The binder covers a largely hydrophobic surface of a thermostable hemolysin from an unclassified Rhizobium, where helices flank a floor of strands and arginines line the rim. This 63-residue minibinder lays its third helix along that surface, with its other helices and loops touching the edges.

Target sequence: MFGTSILTRQDERRPSAEALITDMFKMRYSAQVSVFPETLIATFNDDKQAICAAGLRFSRDGFFSEQYLNDPIELVLSSAFGLQVKRDELLEVTSLASRDVRQTIKFVRAIISYGQRSGYGWAFFTLTTRVARMLAPLGIDLVPLARAEPHRVARSADWGSYYSCAPYVFAFRNPAHSAISFPSKESIHALPL

Starting binder: MKEALAPYLNPEERKEADEVIDELIEILKKRGSYEPENRSFADQLLIIFLYADLAPYFGIFIR

Computed backbone of the complex, before any changes:
Amino acid sequence: MFGTSILTRQDERRPSAEALITDMFKMRYSAQVSVFPETLIATFNDDKQAICAAGLRFSRDGFFSEQYLNDPIELVLSSAFGLQVKRDELLEVTSLASRDVRQTIKFVRAIISYGQRSGYGWAFFTLTTRVARMLAPLGIDLVPLARAEPHRVARSADWGSYYSCAPYVFAFRNPAHSAISFPSKESIHALPL
Amino acid sequence: MKEALAPYLNPEERKEADEVIDELIEILKKRGSYEPENRSFADQLLIIFLYADLAPYFGIFIR
Repeated sequence: MFGTSILTRQDERRPSAEALITDMFKMRYSAQVSVFPETLIATFNDDKQAICAAGLRFSRDGFFSEQYLNDPIELVLSSAFGLQVKRDELLEVTSLASRDVRQTIKFVRAIISYGQRSGYGWAFFTLTTRVARMLAPLGIDLVPLARAEPHRVARSADWGSYYSCAPYVFAFRNPAHSAISFPSKESIHALPL
Repeated sequence: MKEALAPYLNPEERKEADEVIDELIEILKKRGSYEPENRSFADQLLIIFLYADLAPYFGIFIR
């Protein structure tokens, strides 16, 4: 039975999860991924090899996809949705990779359960345009926030063909999450005057 | 569900993808959320992340 674990950089199993991400991104994008977030989440087989892995980023870590934005992510989201979005309500999931797709549903459910137990009200992420188009007929209506331009990140050449896939930062709002709407005419001290 | 990936897959890839998508469909039906209007936030994230993983797994968006 495969287990899902949260990994710090010091976890002895962490190299296996990093290798999975590296191998899949090399295979799919000719990328040389060498920088990983502090926190990984991964599923391992009985031989302690990672079979699913992803990065998790929290407010305290800085969000990777925020580099593609002109403003802090919570301000961009607050403006886009007409809501007061707090930065520590956000969880970014990055670098999602699987060696065995038959385990992906269980793995993704574990990520979602972790986010719910931890109180995160919603997610944002970078998807290629084709994935976003695949999701639209399924009734998943994503809000594009910004194009993921390679000049915005350090060592963008290491991502191989990733940026030729036209990636965008998307938001997905939890309609059931408790949030305070901005009145159309009312601004709090955080907005420019 | 299966139609989103099908044009990009050879027969063996199609069989593997169909297994995963059938499992997704069964989960959504059991939760009463197969129809888009009935989906919770968690159901929609499951769909998003699953397809975000399946596409690169099958090489759909390389180049």

All structures and binding outcomes here are computed, not measured. Each variant carries mutations in the binder and is compared with the reference, the best design so far.

## Ala52Pro

Ala52Pro is predicted to impair binding severely and is discarded. The alanine, in helix 3, only grazes target Leu96, Leu127 and Val131. The variant cannot be placed reliably, plausibly because proline lacks a backbone hydrogen-bond donor and distorts the main binding helix.

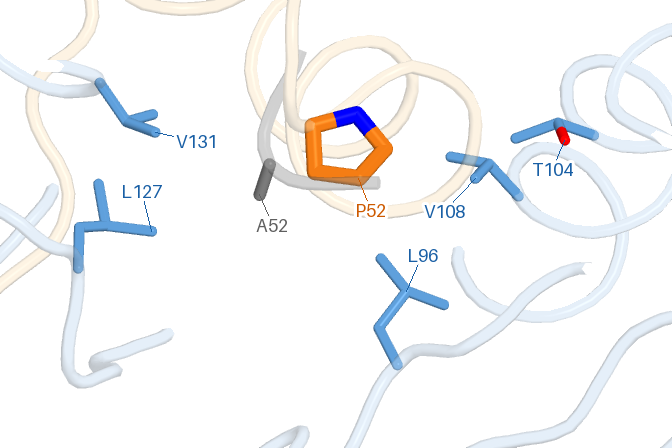
Ala52Pro overlaid on the earlier pose near target Leu96, Leu127 and Val131, with the old side chain gray, the new one orange and target residues blue. Only one of the repeated predictions is pictured each time, with dashes for its possible hydrogen bonds; only those that persist from model to model count as bonds in the text.

## Tyr51Glu

With Tyr51Glu, the modelled interface deteriorates sharply, so the reference stands. The tyrosine rests against target Leu135 and Leu138, whereas glutamate yields no dependable pose. These leucines probably need nonpolar cover and cannot compensate a charge.

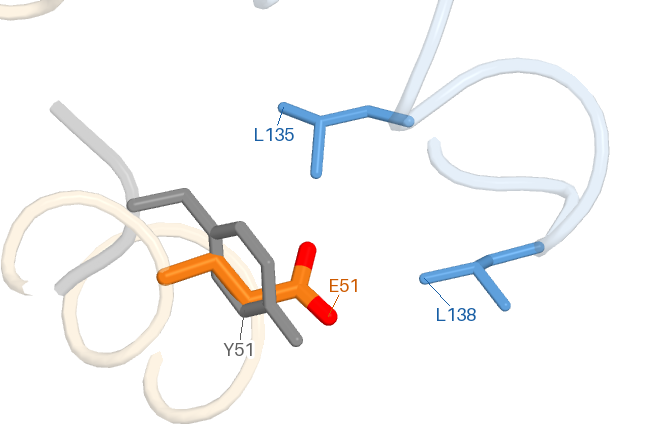
Tyr51Glu beside target Leu135 and Leu138.

## Phe41Tyr

Phe41Tyr improves the modelled interface and becomes the reference. Early in helix 3, the ring keeps target Phe172, Arg173 and Asn174 and now reaches Pro175. Binder Leu45 also gains target Ala123, and binder Phe61 gains target Cys165. The hydroxyl makes no identified hydrogen bond, so the gain may reflect small packing adjustments.

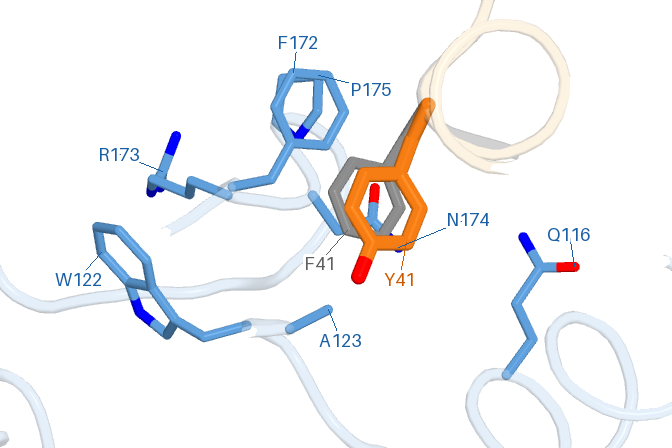
Phe41Tyr with target Phe172, Arg173, Asn174 and Pro175.

## Leu5Asp

Predicted binding suffers greatly with Leu5Asp, which is dropped. The aspartate, in helix 1, trades packing on target Met134 for salt bridges to target Arg28 and Arg130. Binder Met1 loses target Leu138, and binder Tyr8 leaves target Arg130 and Met134. The charge pairs apparently cannot repay this lost packing.

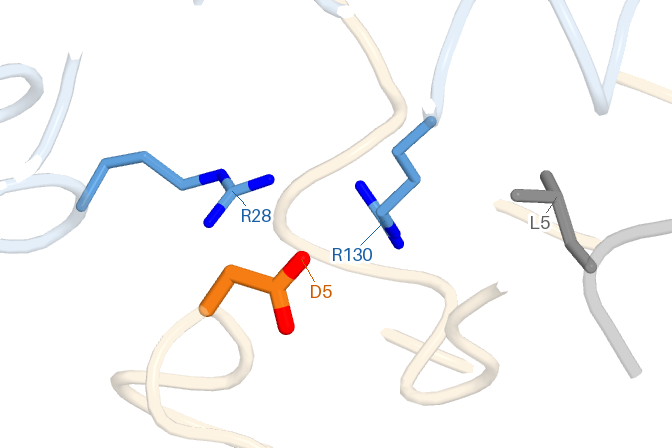
Leu5Asp near target Arg28 and Arg130, with the old binder overlaid on the new pose.

## Arg63Leu

Arg63Leu leaves predicted binding essentially unchanged and is not kept. Either terminal residue merely brushes target Arg130, suggesting that this side chain matters little. A new hydrogen bond from binder Tyr8 to that arginine brings no evident benefit.

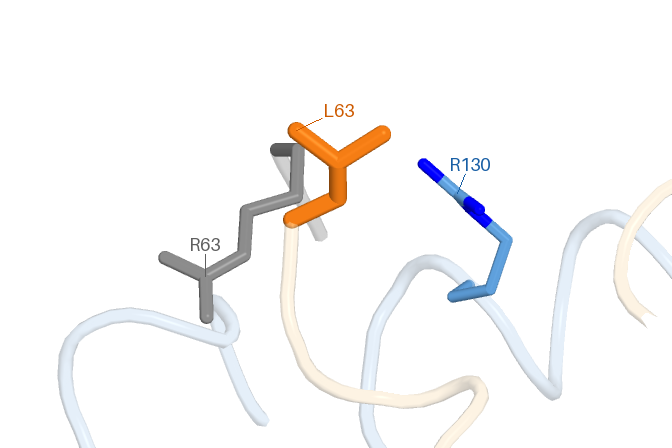
Arg63Leu beside target Arg130.

## Gln44Met/Phe49Trp

Under Gln44Met/Phe49Trp, the modelled interface deteriorates markedly, and the pair is rejected. Methionine keeps target Phe172 but exchanges Ile140 for Pro175. Tryptophan keeps target Val93 and Val108 but leaves Phe125 for Ile111 and Ile112. The binder shifts, and its Asp53 loses contact with target Leu96 and hydrogen bonds to Ser98. The larger ring may displace helix 3, although neither mutation is tested alone.

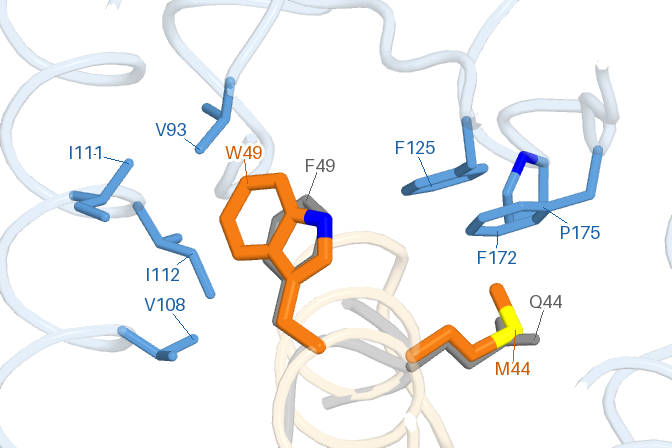
Gln44Met/Phe49Trp among target Val93, Val108, Ile111, Ile112, Phe125, Phe172 and Pro175.

## Ile48Phe

Ile48Phe is predicted to impair binding, leaving the reference in place. The ring retains target Phe125, Leu135 and Phe172 but swaps Ile140 for Leu127. The pose moves, and despite new contacts elsewhere, binder Asp53 loses its hydrogen bonds to target Ser98. This pocket seems better sized for isoleucine.

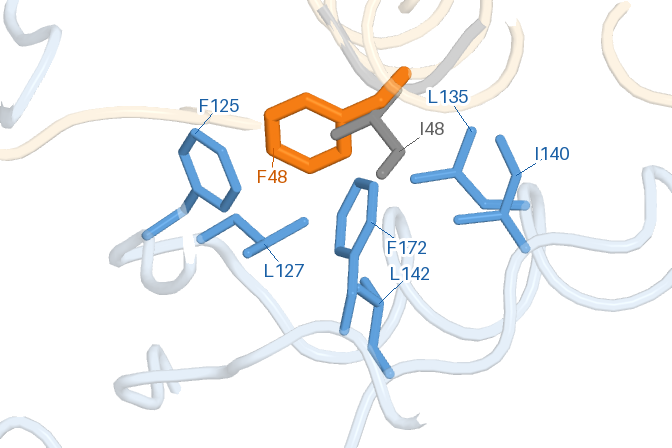
Ile48Phe among target Phe125, Leu127, Leu135, Ile140 and Phe172.

## Arg39Ile/Leu46His

A large predicted loss follows Arg39Ile/Leu46His, which is set aside. In the reference, the loop arginine hydrogen-bonds to the backbone of target Leu138, and the leucine lies against target Ile105, Val108 and Arg109. No credible pose remains. Removing the donor, placing polar histidine on a greasy patch, or both could be responsible.

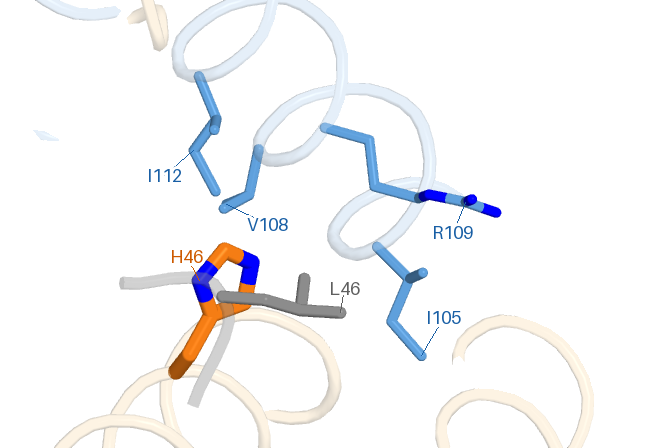
Leu46His overlaid on the earlier pose near target Ile105, Val108 and Arg109.

## Asp53Ile

Asp53Ile is predicted to improve binding and joins the reference. Aspartate hydrogen-bonds to target Ser98 and Thr104. Isoleucine gives up those bonds but packs against both, keeps target Leu96 and reaches Phe107, while binder Phe49 also gains Leu96. Nonpolar packing probably suits this site better than a partly buried charge. The lost Ser98 bonds in earlier variants may therefore have been symptoms of displacement.

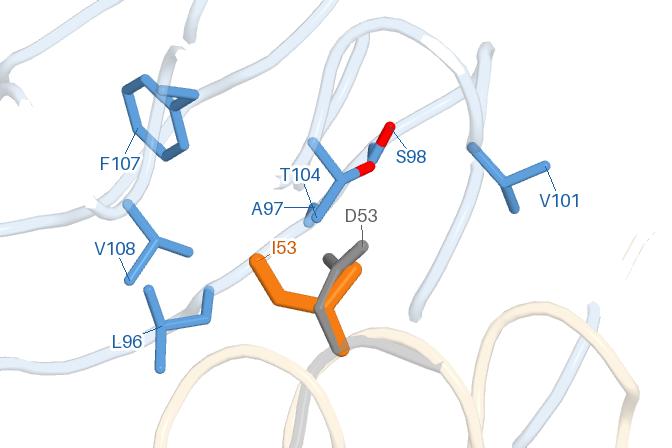
Asp53Ile with target Leu96, Ser98, Thr104 and Phe107.

## Leu45Phe

The modelled interface deteriorates substantially with Leu45Phe, so leucine stays. Both side chains contact target Ile112, Ala123 and Phe172. Elsewhere, binder Ala55 gains target Met134, and binder Tyr57 loses target Ser98. These changes hardly explain so large a loss, though the rigid ring may fit poorly.

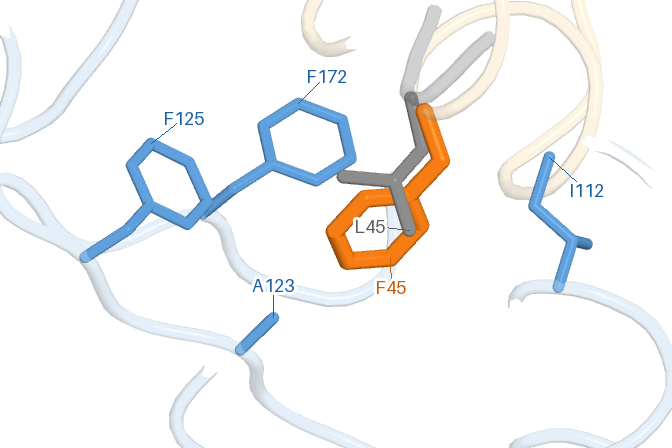
Leu45Phe among target Ile112, Ala123 and Phe172.

## Ala55Leu

Ala55Leu makes no appreciable predicted difference and is not adopted. Alanine scarcely reaches target Val131 and Met134, while leucine packs against both and against Arg130. Binder Ile60 loses Met134, however, so one contact may simply replace another.

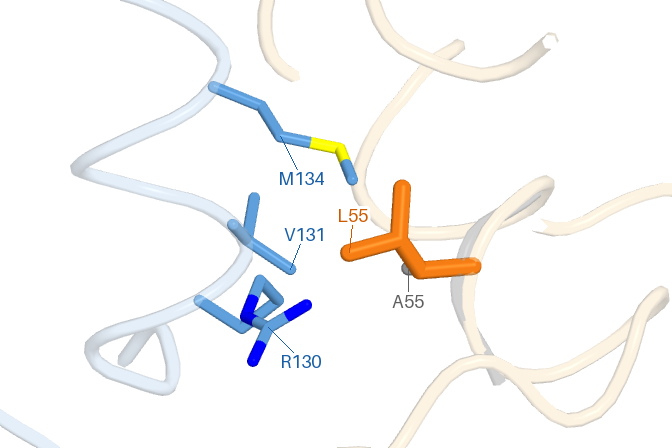
Ala55Leu beside target Arg130, Val131 and Met134.

## Ala42Met

The modelled interface holds steady with Ala42Met, and the reference is retained. Methionine turns glancing contact with target Ile112 and Gln116 into packing, and binder Pro56 gains target Met24. Extra contact at this edge seems to be worth little.

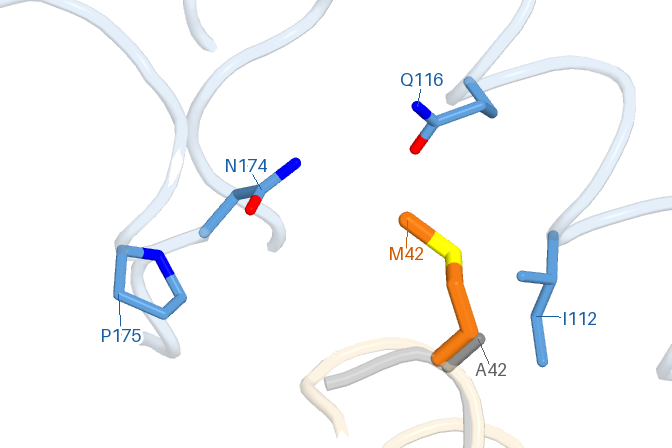
Ala42Met near target Ile112 and Gln116.

## Ala42Gly/Ala55Gly

Ala42Gly/Ala55Gly is neutral for predicted binding and goes no further. Binder Gly42 still skims target Ile112 and Gln116, binder Gly55 skims only target Val131, and binder Pro56 again meets target Met24. Since enlarging either side chain is also neutral, neither position appears to carry the interface.

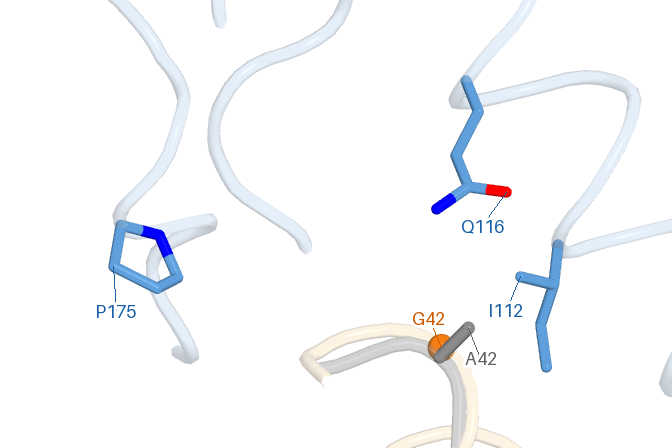
Ala42Gly near target Ile112 and Gln116.

## Tyr41Phe

Reversing the earlier mutation with Tyr41Phe leaves the modelled interface about level, and tyrosine is kept. Both rings now contact target Phe172, Arg173, Asn174 and Pro175. The hydroxyl thus looks dispensable here, and its earlier advantage may depend on the surrounding sequence.

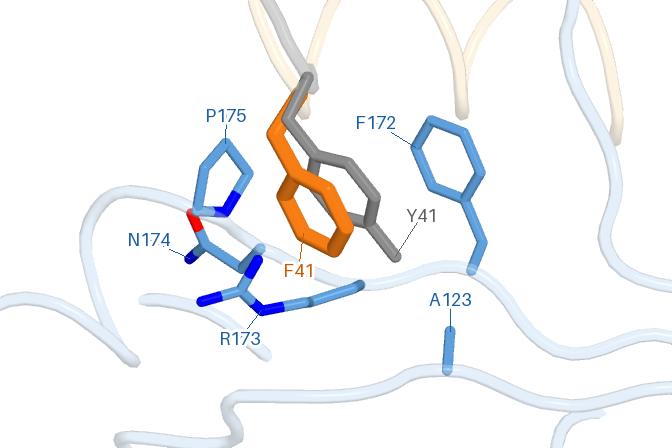
Tyr41Phe with target Phe172, Arg173, Asn174 and Pro175.

## Ile47Arg/Phe61Ile

Ile47Arg/Phe61Ile is predicted to impair binding heavily and is abandoned. In the reference, binder Ile47 touches target Ile140, and binder Phe61, in the terminal loop, lies against target Arg28, Tyr29 and Cys165. The variant has no trustworthy pose. A charge beside Ile140 is a plausible cause, but the two mutations cannot be separated.

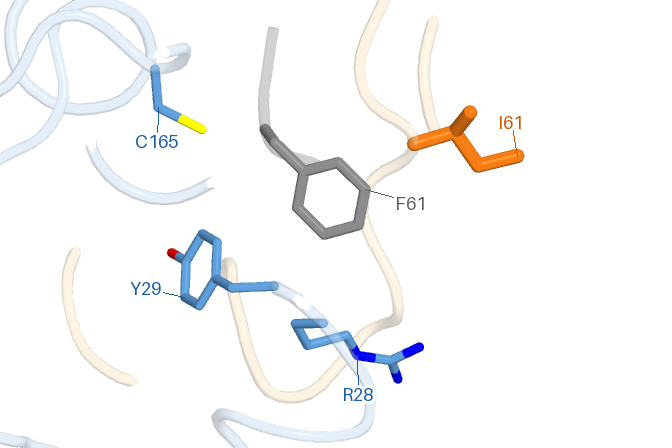
Phe61Ile overlaid on the earlier pose near target Arg28, Tyr29 and Cys165.

## Phe61Asn/Ile62Lys

With Phe61Asn/Ile62Lys, the modelled interface improves, and the pair is carried forward. Asparagine gives up packing on target Arg28 and Tyr29, hydrogen-bonds to Tyr29 and Thr128, and packs on Thr128 and Cys165. At binder position 62, a backbone hydrogen bond to target Arg130 gives way to lysine packing on Cys165. Polar groups may suit this rim, though neither mutation can be credited alone.

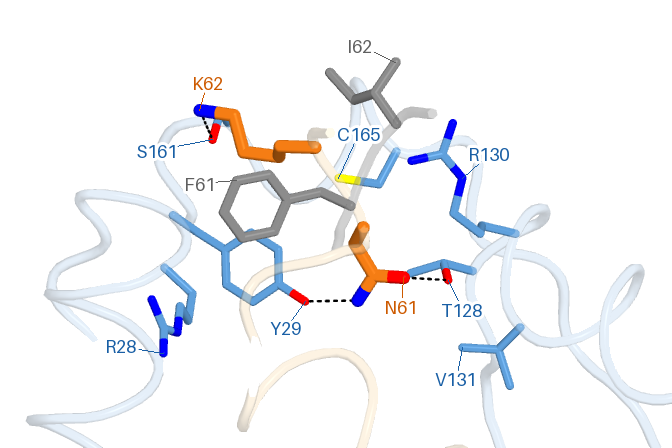
Phe61Asn/Ile62Lys with target Arg28, Tyr29, Thr128, Arg130 and Cys165.

## Pro56Ala

Pro56Ala has little effect on predicted binding, so proline remains. Both residues, late in helix 3, touch target Met24 and hydrogen-bond through the backbone to target Arg28. Neither interaction appears to need the ring.

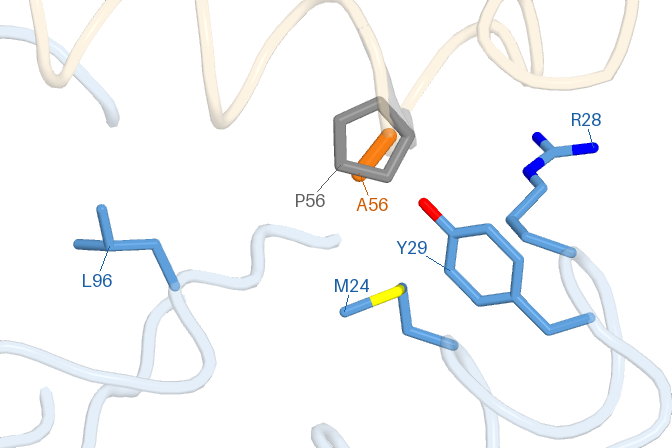
Pro56Ala beside target Met24 and Arg28.

## The resulting design

The best design combines Phe41Tyr/Asp53Ile/Phe61Asn/Ile62Lys. Its interface is predicted with confidence and is much improved over the modelled starting one.

Final binder: MKEALAPYLNPEERKEADEVIDELIEILKKRGSYEPENRSYADQLLIIFLYAILAPYFGINKR

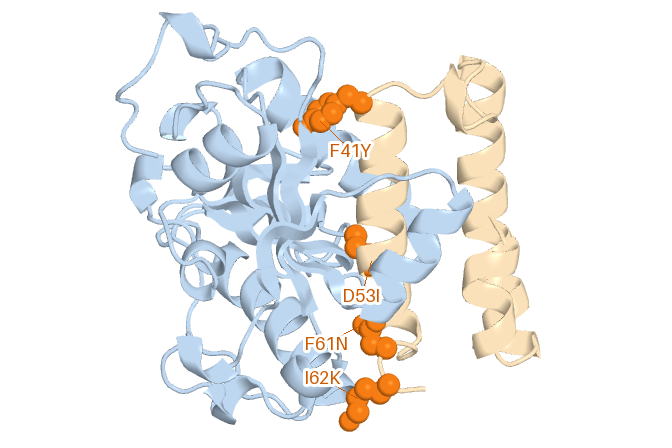
The final complex, with the target pale blue, the binder pale orange and side chains that differ from the start as orange spheres.

The predictions favor an unbroken third helix with closely fitted hydrophobic side chains. Binder Leu45 and Ile48 suit the floor around target Phe172 and Phe125, while isoleucine is preferred to aspartate at binder position 53, beside target Leu96 and Phe107. An aromatic ring at binder position 41 covers target Phe172 to Pro175, binder Tyr51 covers target Leu135 and Leu138, and binder Leu5 covers target Met134. On the evidence of paired mutations only, they also favor keeping binder Arg39, Gln44, Leu46, Ile47 and Phe49, and placing polar residues at binder positions 61 and 62, near target Tyr29, Thr128 and Cys165.

Binder positions 42, 55, 56 and 63 tolerate the substitutions tried. The predictions disfavor proline at binder position 52, phenylalanine at 45 or 48, and acidic residues at 5 or 51, even where a salt bridge can form.